Side-chain edits to a minibinder against a Methylobacterium DUF6894 protein

A binder for this site on the DUF6894 domain-containing protein from Methylobacterium faces a mixed surface. Helix, strand and loop residues place nonpolar side chains next to several carboxylates. Covering the former releases ordered water, whereas covering the latter costs hydration energy unless a polar partner is supplied.

Target sequence: MAPRFYLDLIDGDETVPDEGGLETPDLDAATAHAQAVLREIRLAGRLTGALGPWEIVIRDARGRALRRIAVS

Starting minibinder, 93 residues: SILTEEQLEAGLKLVEEAKELIKEHGNSNEAREKVMKKLEEVVKEHGISEETAEEVREFFEEAIYEPNPEESFKALEFVLKKQLKKEKKKKNN

Predicted complex (target, then binder):
Amino acid sequence: MAPRFYLDLIDGDETVPDEGGLETPDLDAATAHAQAVLREIRLAGRLTGALGPWEIVIRDARGRALRRIAVS
Amino acid sequence: SILTEEQLEAGLKLVEEAKELIKEHGNSNEAREKVMKKLEEVVKEHGISEETAEEVREFFEEAIYEPNPEESFKALEFVLKKQLKKEKKKKNN
Repeated sequence: MAPRFYLDLIDGDETVPDEGGLETPDLDAATAHAQAVLREIRLAGRLTGALGPWEIVIRDARGRALRRIAVS
Repeated sequence: SILTEEQLEAGLKLVEEAKELIKEHGNSNEAREKVMKKLEEVVKEHGISEETAEEVREFFEEAIYEPNPEESFKALEFVLKKQLKKEKKKKNN
């Protein structure tokens, strides 16, 4: 059974919690997915005019913050 | 702003439908065809410019061919929700 991680998006002062989460084998795989999500967010921001900066905090199913990934 | 409040709401509904189709049919050609058909319906119904529509098509095509397309749709959903929140604040002046 693969663990589930939650990739919360941070936009400056606001946090958008990830309600659905993502099943991956481990934290390193969740980190790779988070990096892809940040790249996609920058592309989607171009489509809508939304601008960063953007960060993702990876949490486990118990709510512990495990890693923070930022893009400058 | 590039998109109106109405267009942003339509985009959010489309993203939810895409995620549901992928869950139901997996990452399959059937799911991809259904998602792209719904995208074209939204573009036509809500008057999305051809420049914007072309970029959205490219985004959706790249997303649905990824091994894990939910990440790309999460990204789009997040940006749409963020921008919708901004548009609602403007109208509450």

All structures and all effects on binding described here come from computational prediction, and none is a laboratory measurement. Each mutant is made from the running best and compared with it, and every edit is to the binder. The first running best is the starting design, which cannot be placed on the target with confidence.

Mutant 1. Gln83Asn, applied to this binder, yields a predicted affinity equivalent to that of the running best. The edit shortens an amide side chain in helix 4 by one methylene. Neither version has a reliable position on the target, so there are no contacts to compare, and Gln83 stays.

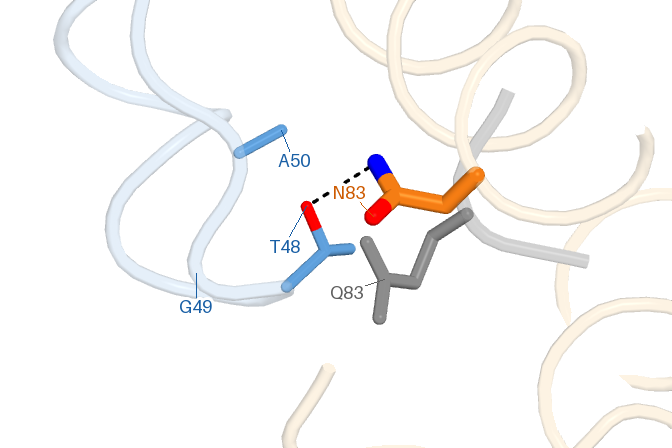
Gln83Asn near target Thr48, Gly49 and Ala50, with the old side chain gray, the new one orange and target residues blue, as in all close-ups. Only one of the repeated predictions is pictured each time, with dashes for its possible hydrogen bonds; only those that persist from model to model count as bonds in the text.

Mutant 2. Where Leu80Ile is made, the binder's predicted affinity is essentially preserved. This helix 4 edit moves a branch closer to the backbone while keeping size and nonpolar character. The binding geometry remains unresolved, and the edit is dropped.

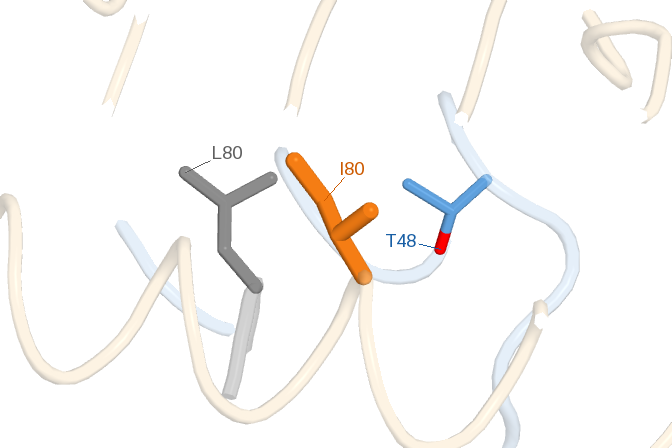
Leu80Ile, shown with target Thr48.

Mutant 3. With Phe59Leu + Lys82Arg, modelled binding comes out about equal to the running best. Helix 3 exchanges an aromatic ring for a smaller aliphatic group, and helix 4 keeps a positive charge in a different form. Neither edit is retained. With no dependable complex before or after, the tie says little about what these positions would need in a formed interface.

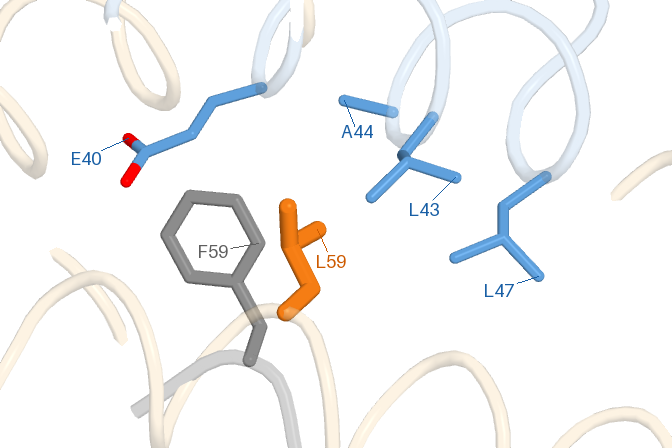
Phe59Leu, shown with target Glu40, Leu43, Ala44 and Leu47.

Mutant 4. Leu80Gln + Lys85Tyr is predicted to yield a looser binder of the target. Both edits lie in helix 4, one making a nonpolar side chain polar and the other replacing a positive charge with a phenol. No trustworthy contacts are available to explain the decline or assign it to either edit, and the pair is discarded.

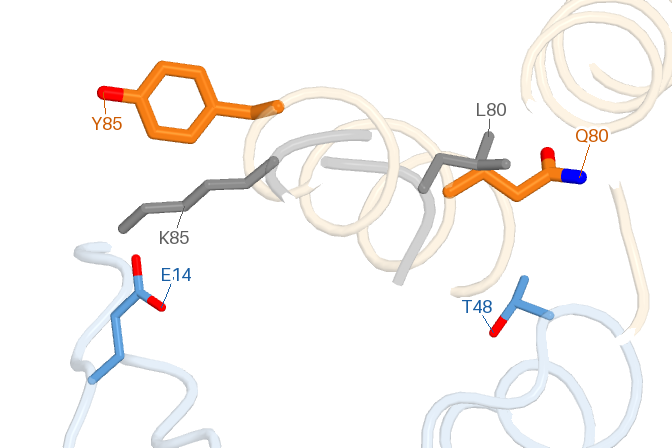
Leu80Gln + Lys85Tyr, shown with target Glu14 and Thr48.

Mutant 5. Where Phe78Ser is made, computed affinity holds roughly level. Replacing a large ring in helix 4 with a small hydroxyl side chain is a drastic chemical change, but the binder has no settled place on the target in either form. There may simply be little binding to lose. Phe78 stays.

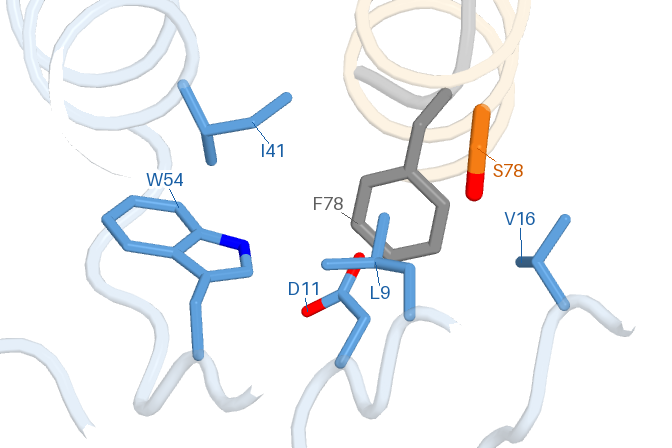
Phe78Ser, shown with target Leu9, Val16, Ile41 and Trp54.

Mutant 6. With Glu55Lys, predicted binding is about the same as for the running best. Reversing a charge in helix 3 might be expected to help against an acidic site, yet the placement of the binder stays uncertain. The edit is not adopted.

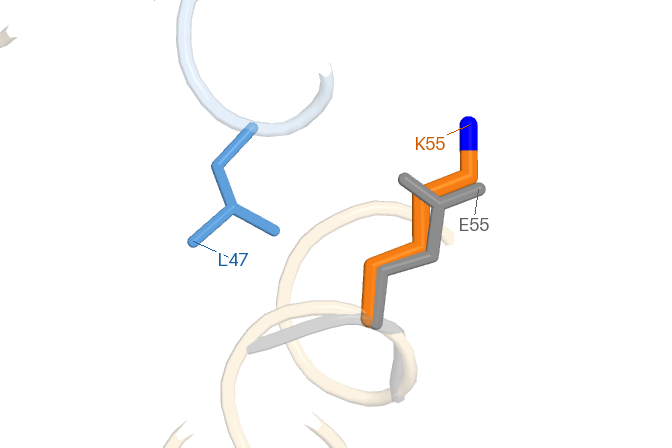
Glu55Lys near target Leu47, with the old binder laid onto the new pose.

Mutant 7. Phe59Arg + Val79Gln yields a weaker binder in the prediction. Nonpolar side chains in helices 3 and 4 give way to a charged and a polar one. Loss of hydrophobic surface is a plausible cause, although no reliable complex supports that reading and the two effects cannot be separated. The starting design remains the running best.

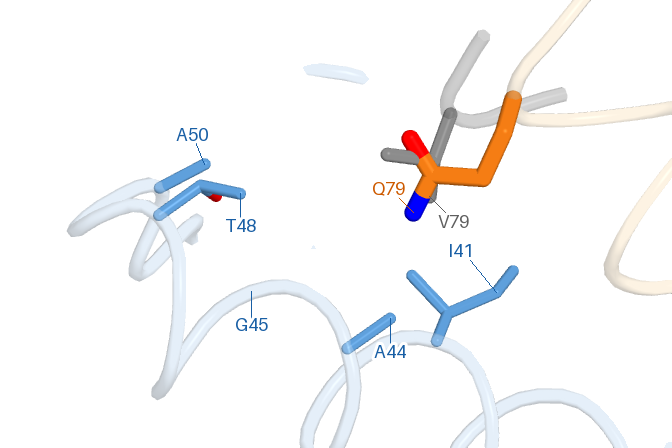
Val79Gln, shown with target Ile41, Ala44, Gly45 and Thr48.

Mutant 8. Where Lys82Tyr is made, predicted affinity climbs, and the binder takes up a well-defined position for the first time. Lys82, in helix 4, has no assignable partners. Tyr82 forms a hydrogen bond with target Asp11 and lies against target Asp11, Glu14, Val16 and Ala50. A phenol can cover nonpolar surface while donating a hydrogen bond to a carboxylate, which probably suits this mixed patch better than a flexible cation does. The lack of improvement with Arg82, accompanied by Phe59Leu in mutant 3, is consistent with this. The mutant becomes the running best.

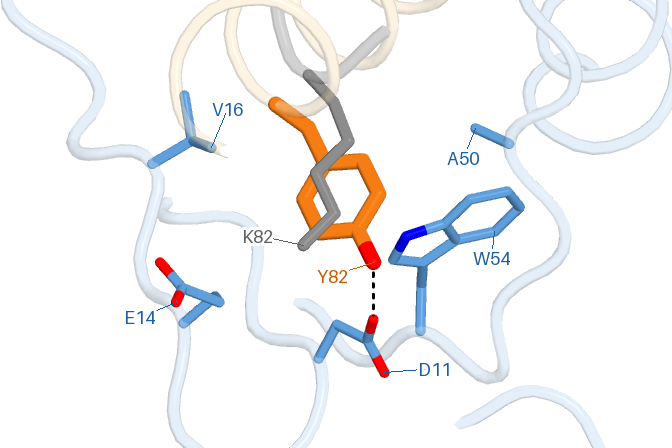
Lys82Tyr, shown with target Asp11, Glu14, Val16, Ala50 and Trp54.

Mutant 9. With Lys85His, computed binding comes out weaker than for the running best. Lys85, about a turn further along helix 4, makes a salt bridge with target Glu14 and a hydrogen bond to the backbone of target Thr15. His85 only grazes that glutamate. Histidine is shorter and mostly neutral, so it likely lacks both the reach and the charge for this strand. The decline in mutant 4, which also removes Lys85, is compatible with that view. The lysine is kept.

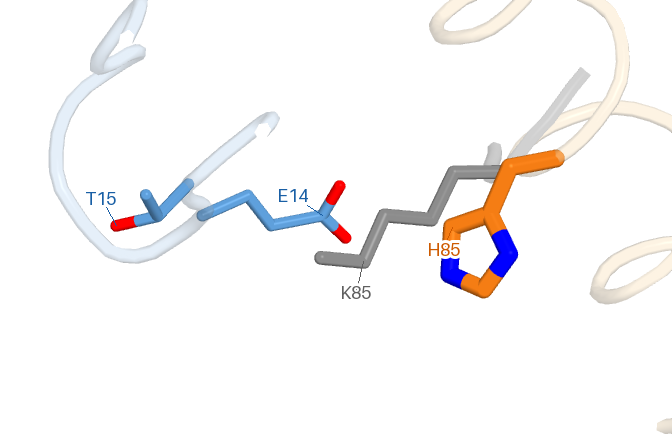
Lys85His, shown with target Glu14 and Thr15.

Mutant 10. Lys81Gln is predicted to loosen binding. In the running best, Lys81 of helix 4 rests against target Val16, whereas the glutamine mutant can no longer be positioned reliably. Lysine offers a long methylene chain and a positive charge near an acidic stretch of the target. Either could matter, but one lost contact does not fully explain the result. The edit is rejected.

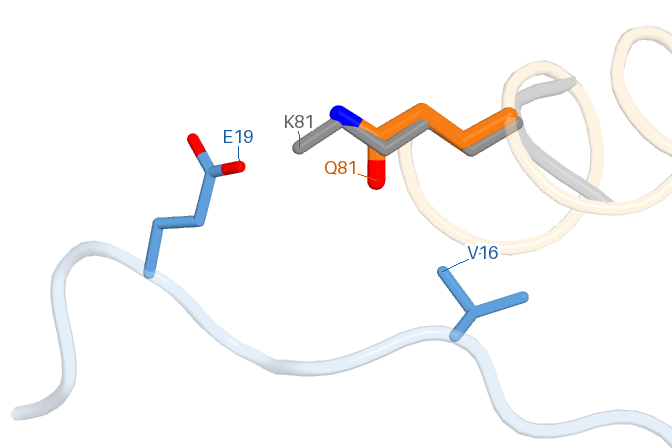
Lys81Gln near target Val16 and Glu19, with the mutant laid onto the earlier design's pose.

Mutant 11. Where Glu62His is made, modelled affinity climbs steeply. Glu62, in helix 3, has no persistent partner on the target. His62 forms a hydrogen bond with target Glu40 and sits against both that residue and target Leu43. The edit probably helps in two ways, removing a negative charge from the vicinity of a carboxylate and supplying a ring that can donate a hydrogen bond while covering nonpolar atoms. This mutant, carrying Tyr82 and His62, is the new running best.

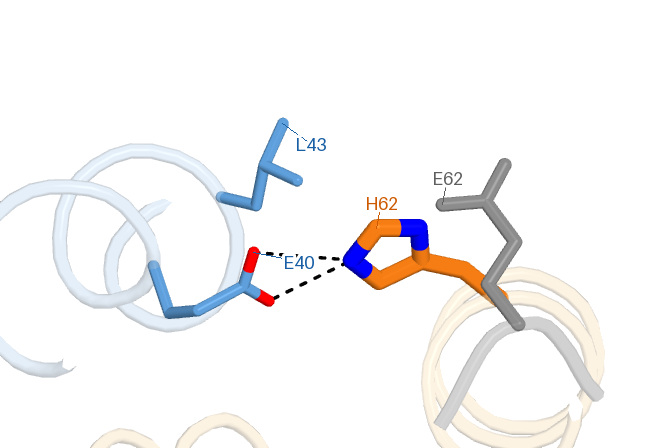
Glu62His, shown with target Glu40 and Leu43.

Mutant 12. With Lys74Leu + Phe78Leu, predicted binding comes out stronger than for the running best. Both positions are in helix 4. Lys74 makes a salt bridge with target Asp18 and touches target Val37, while Leu74 gives up the ion pair, stays against both residues and adds target Leu7. Phe78 contacts target Leu7, Leu9, Val16, Val37 and Ile41, of which Leu78 retains only Leu9. Binder Val79 also loses touch with target Gly45.

The contacts, which on balance recede, do not readily explain the gain. The leucines may let the helix seat more comfortably on this nonpolar patch, but neither can be credited alone. Both are carried forward.

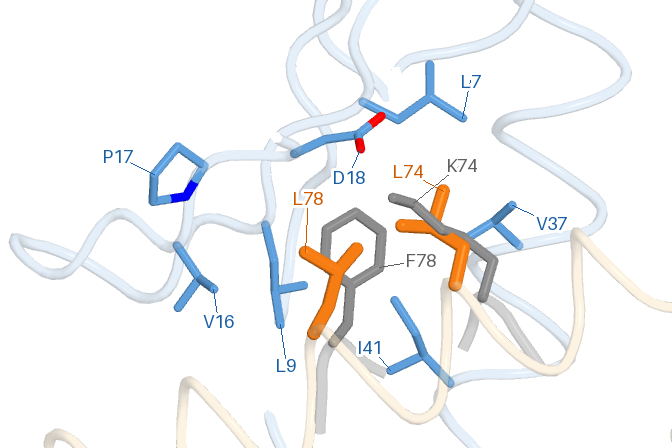
Lys74Leu + Phe78Leu, shown with target Leu7, Leu9, Val16, Asp18, Val37 and Ile41.

Mutant 13. Lys81Ile yields a looser binder in the model. Ile81 still lies against target Val16, and binder Val79 regains target Gly45. However, binder Tyr82 loses its contact with target Val16, and binder Lys85 its salt bridge with target Glu14. Since glutamine also fares worse here, nonpolar contact alone seems insufficient, and the charge or long, flexible shape of lysine may help hold this part of helix 4 in place. Lys81 stays.

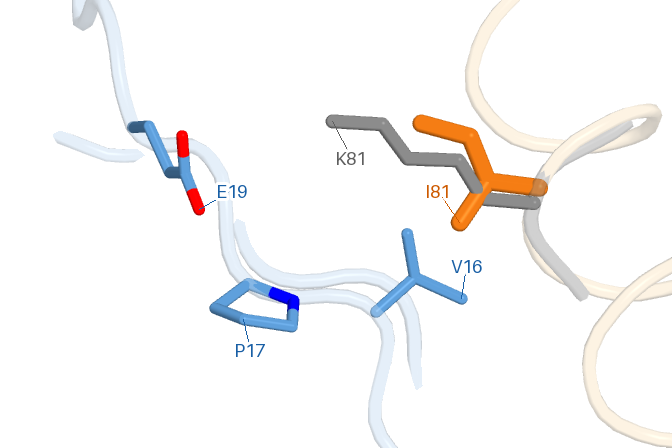
Lys81Ile, shown with target Val16, Pro17 and Glu19.

Mutant 14. Where Phe59Arg + Ala75Phe is introduced, predicted affinity falls sharply. In the running best, Phe59 of helix 3 covers target Leu43, Ala44 and Leu47, and Ala75 of helix 4 fits against target Glu40 and Ile41. The mutant has no dependable bound geometry. A charge on a nonpolar patch and a bulky ring in the space of a methyl group could each be disruptive. Arg59 also appears in the weaker mutant 7, but never alone, so the blame cannot be divided. Both edits are discarded.

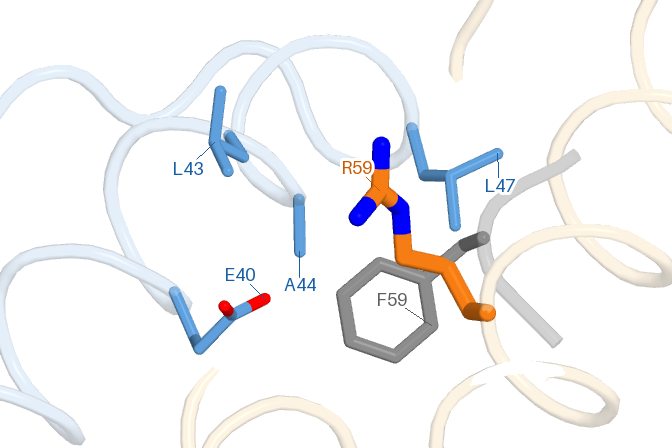
Phe59Arg, shown with target Glu40, Leu43, Ala44 and Leu47.

Mutant 15. With Glu55Lys + Leu74Lys, computed binding is about equal to the running best. Glu55, in helix 3, only brushes target Arg46 and Leu47, and Lys55 brushes just the leucine. The restored Lys74 recovers its salt bridge with target Asp18, keeps target Val37 and exchanges target Leu7 for Leu22. Elsewhere, binder Lys81 pairs with target Glu19 and binder Leu78 reaches target Asp18, but binder Glu77 comes close to that aspartate's like charge.

These gains and losses may offset one another. The tie hints that Phe78Leu matters more than Lys74Leu in mutant 12, although the accompanying Glu55Lys prevents a clean test. The running best keeps Glu55 and Leu74.

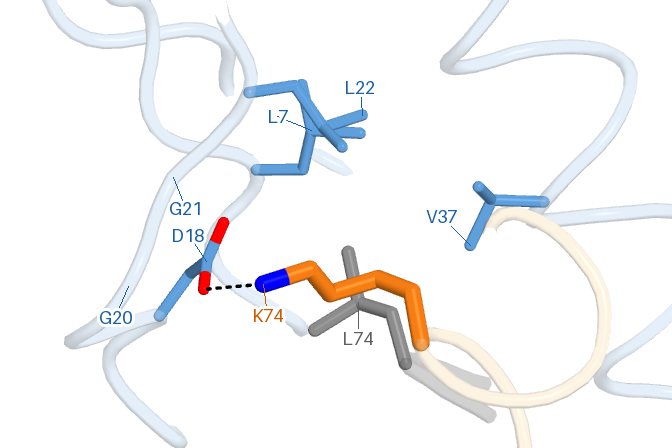
Leu74Lys, shown with target Leu7, Asp18, Leu22 and Val37.

Mutant 16. Phe59Met is predicted to yield a much looser binder. Met59 keeps target Ala44 and Leu47 but misses target Leu43. Binder Ile2 also parts from target Thr48 and binder Leu76 from target Ala44, while binder Glu70 gains target Leu22. This single edit suggests that hydrophobicity is not enough, and that the broad, rigid ring steadies the binder against the target helix. The tie with Leu59 in mutant 3 does not contradict this, as it arises without a defined interface. Phe59 is kept.

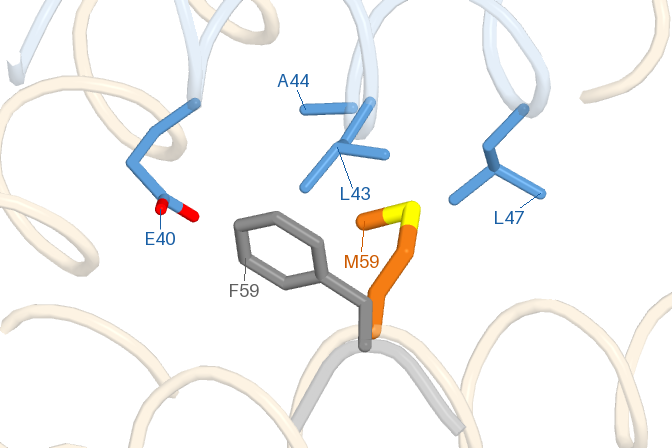
Phe59Met, shown with target Glu40, Leu43, Ala44 and Leu47.

Mutant 17. Where Gly47Lys is made, the expected affinity is preserved. This binder loop position has no lasting contact with the target as either glycine or lysine, which probably accounts for the tolerance. Binder Val79 picks up target Gly45 without evident benefit, and the edit is not taken forward.

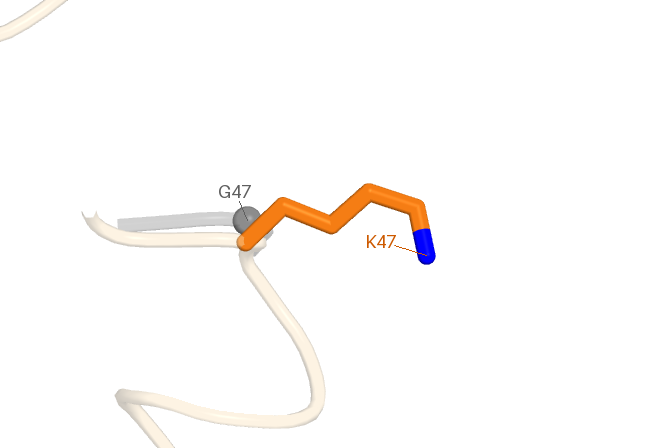
Gly47Lys, with no target residue close enough to be drawn.

Mutant 18. With Glu58Ile, modelled binding comes out level with the running best. Although position 58 adjoins binder Phe59 in helix 3, neither glutamate nor isoleucine engages the target consistently. Added nonpolar surface presumably earns nothing without a partner to cover, and Glu58 stays.

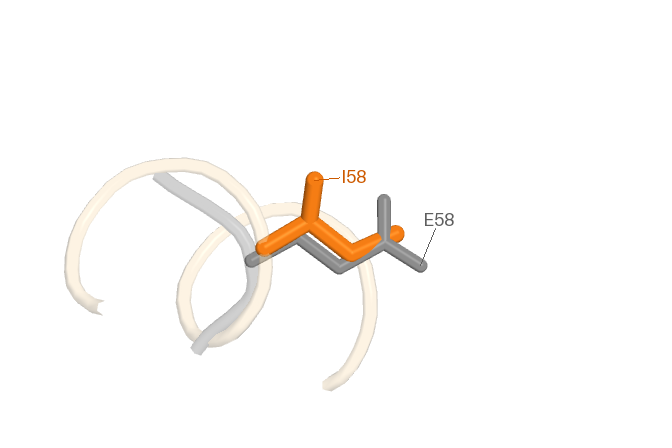
Glu58Ile, with no target residue near enough to appear.

Mutant 19. Ile2Lys yields a binder predicted to be equivalent to the running best. Ile2, in the N-terminal loop, leans on target Thr48. Lys2 keeps that contact and adds a hydrogen bond to the backbone of target Arg46. At the edge of the interface, such a bond may do little more than replace one with water. The edit is not retained.

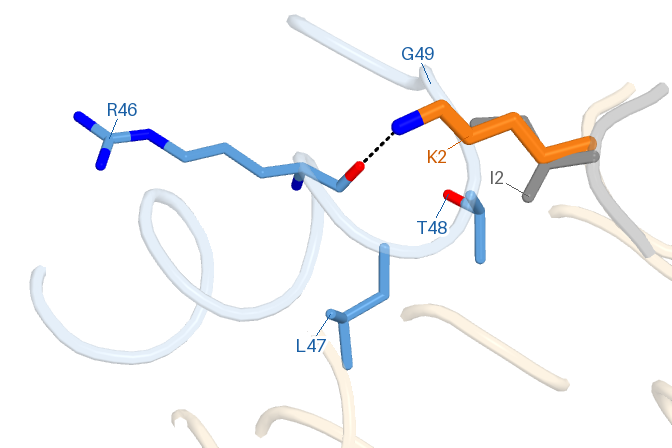
Ile2Lys, shown with target Arg46, Leu47, Thr48 and Gly49.

The overall best is mutant 12, which differs from the start by Glu62His + Lys74Leu + Phe78Leu + Lys82Tyr. It is predicted to bind far better than the starting design, and its interface is modelled with confidence.

Final sequence: SILTEEQLEAGLKLVEEAKELIKEHGNSNEAREKVMKKLEEVVKEHGISEETAEEVREFFEHAIYEPNPEESFLALELVLKYQLKKEKKKKNN

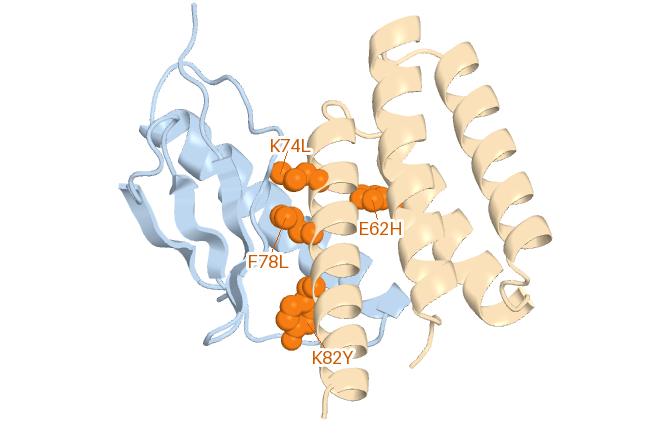
The whole final complex, with the target pale blue, the binder pale orange and the side chains that differ from the start as orange spheres.

For this target, the predictions favor a nonpolar center bordered by side chains that satisfy carboxylates. From helix 3, they favor phenylalanine at binder position 59, over target Leu43, Ala44 and Leu47, and histidine at 62, bonded to target Glu40. From helix 4, they favor tyrosine at 82, bonded to target Asp11 and lying against target Val16, Ala50 and Trp54. Lysine is preferred at 81, beside target Val16, and at 85, where it reaches target Glu14 and Thr15.

Leucines at binder positions 74 and 78 are favored as a pair over target Leu7, Leu9 and Val37, though lysine appears tolerable at 74. Binder Ala75 and Val79 lie close against the target helix, and keeping the first small and the second nonpolar is prudent, although each is edited only together with Phe59Arg.

The predictions argue against methionine, and probably arginine, at binder position 59, against an acid at 62, and against removing the lysines at 81 and 85. They offer no reward for the edits tried at the peripheral or noncontacting binder positions 2, 47, 55 and 58.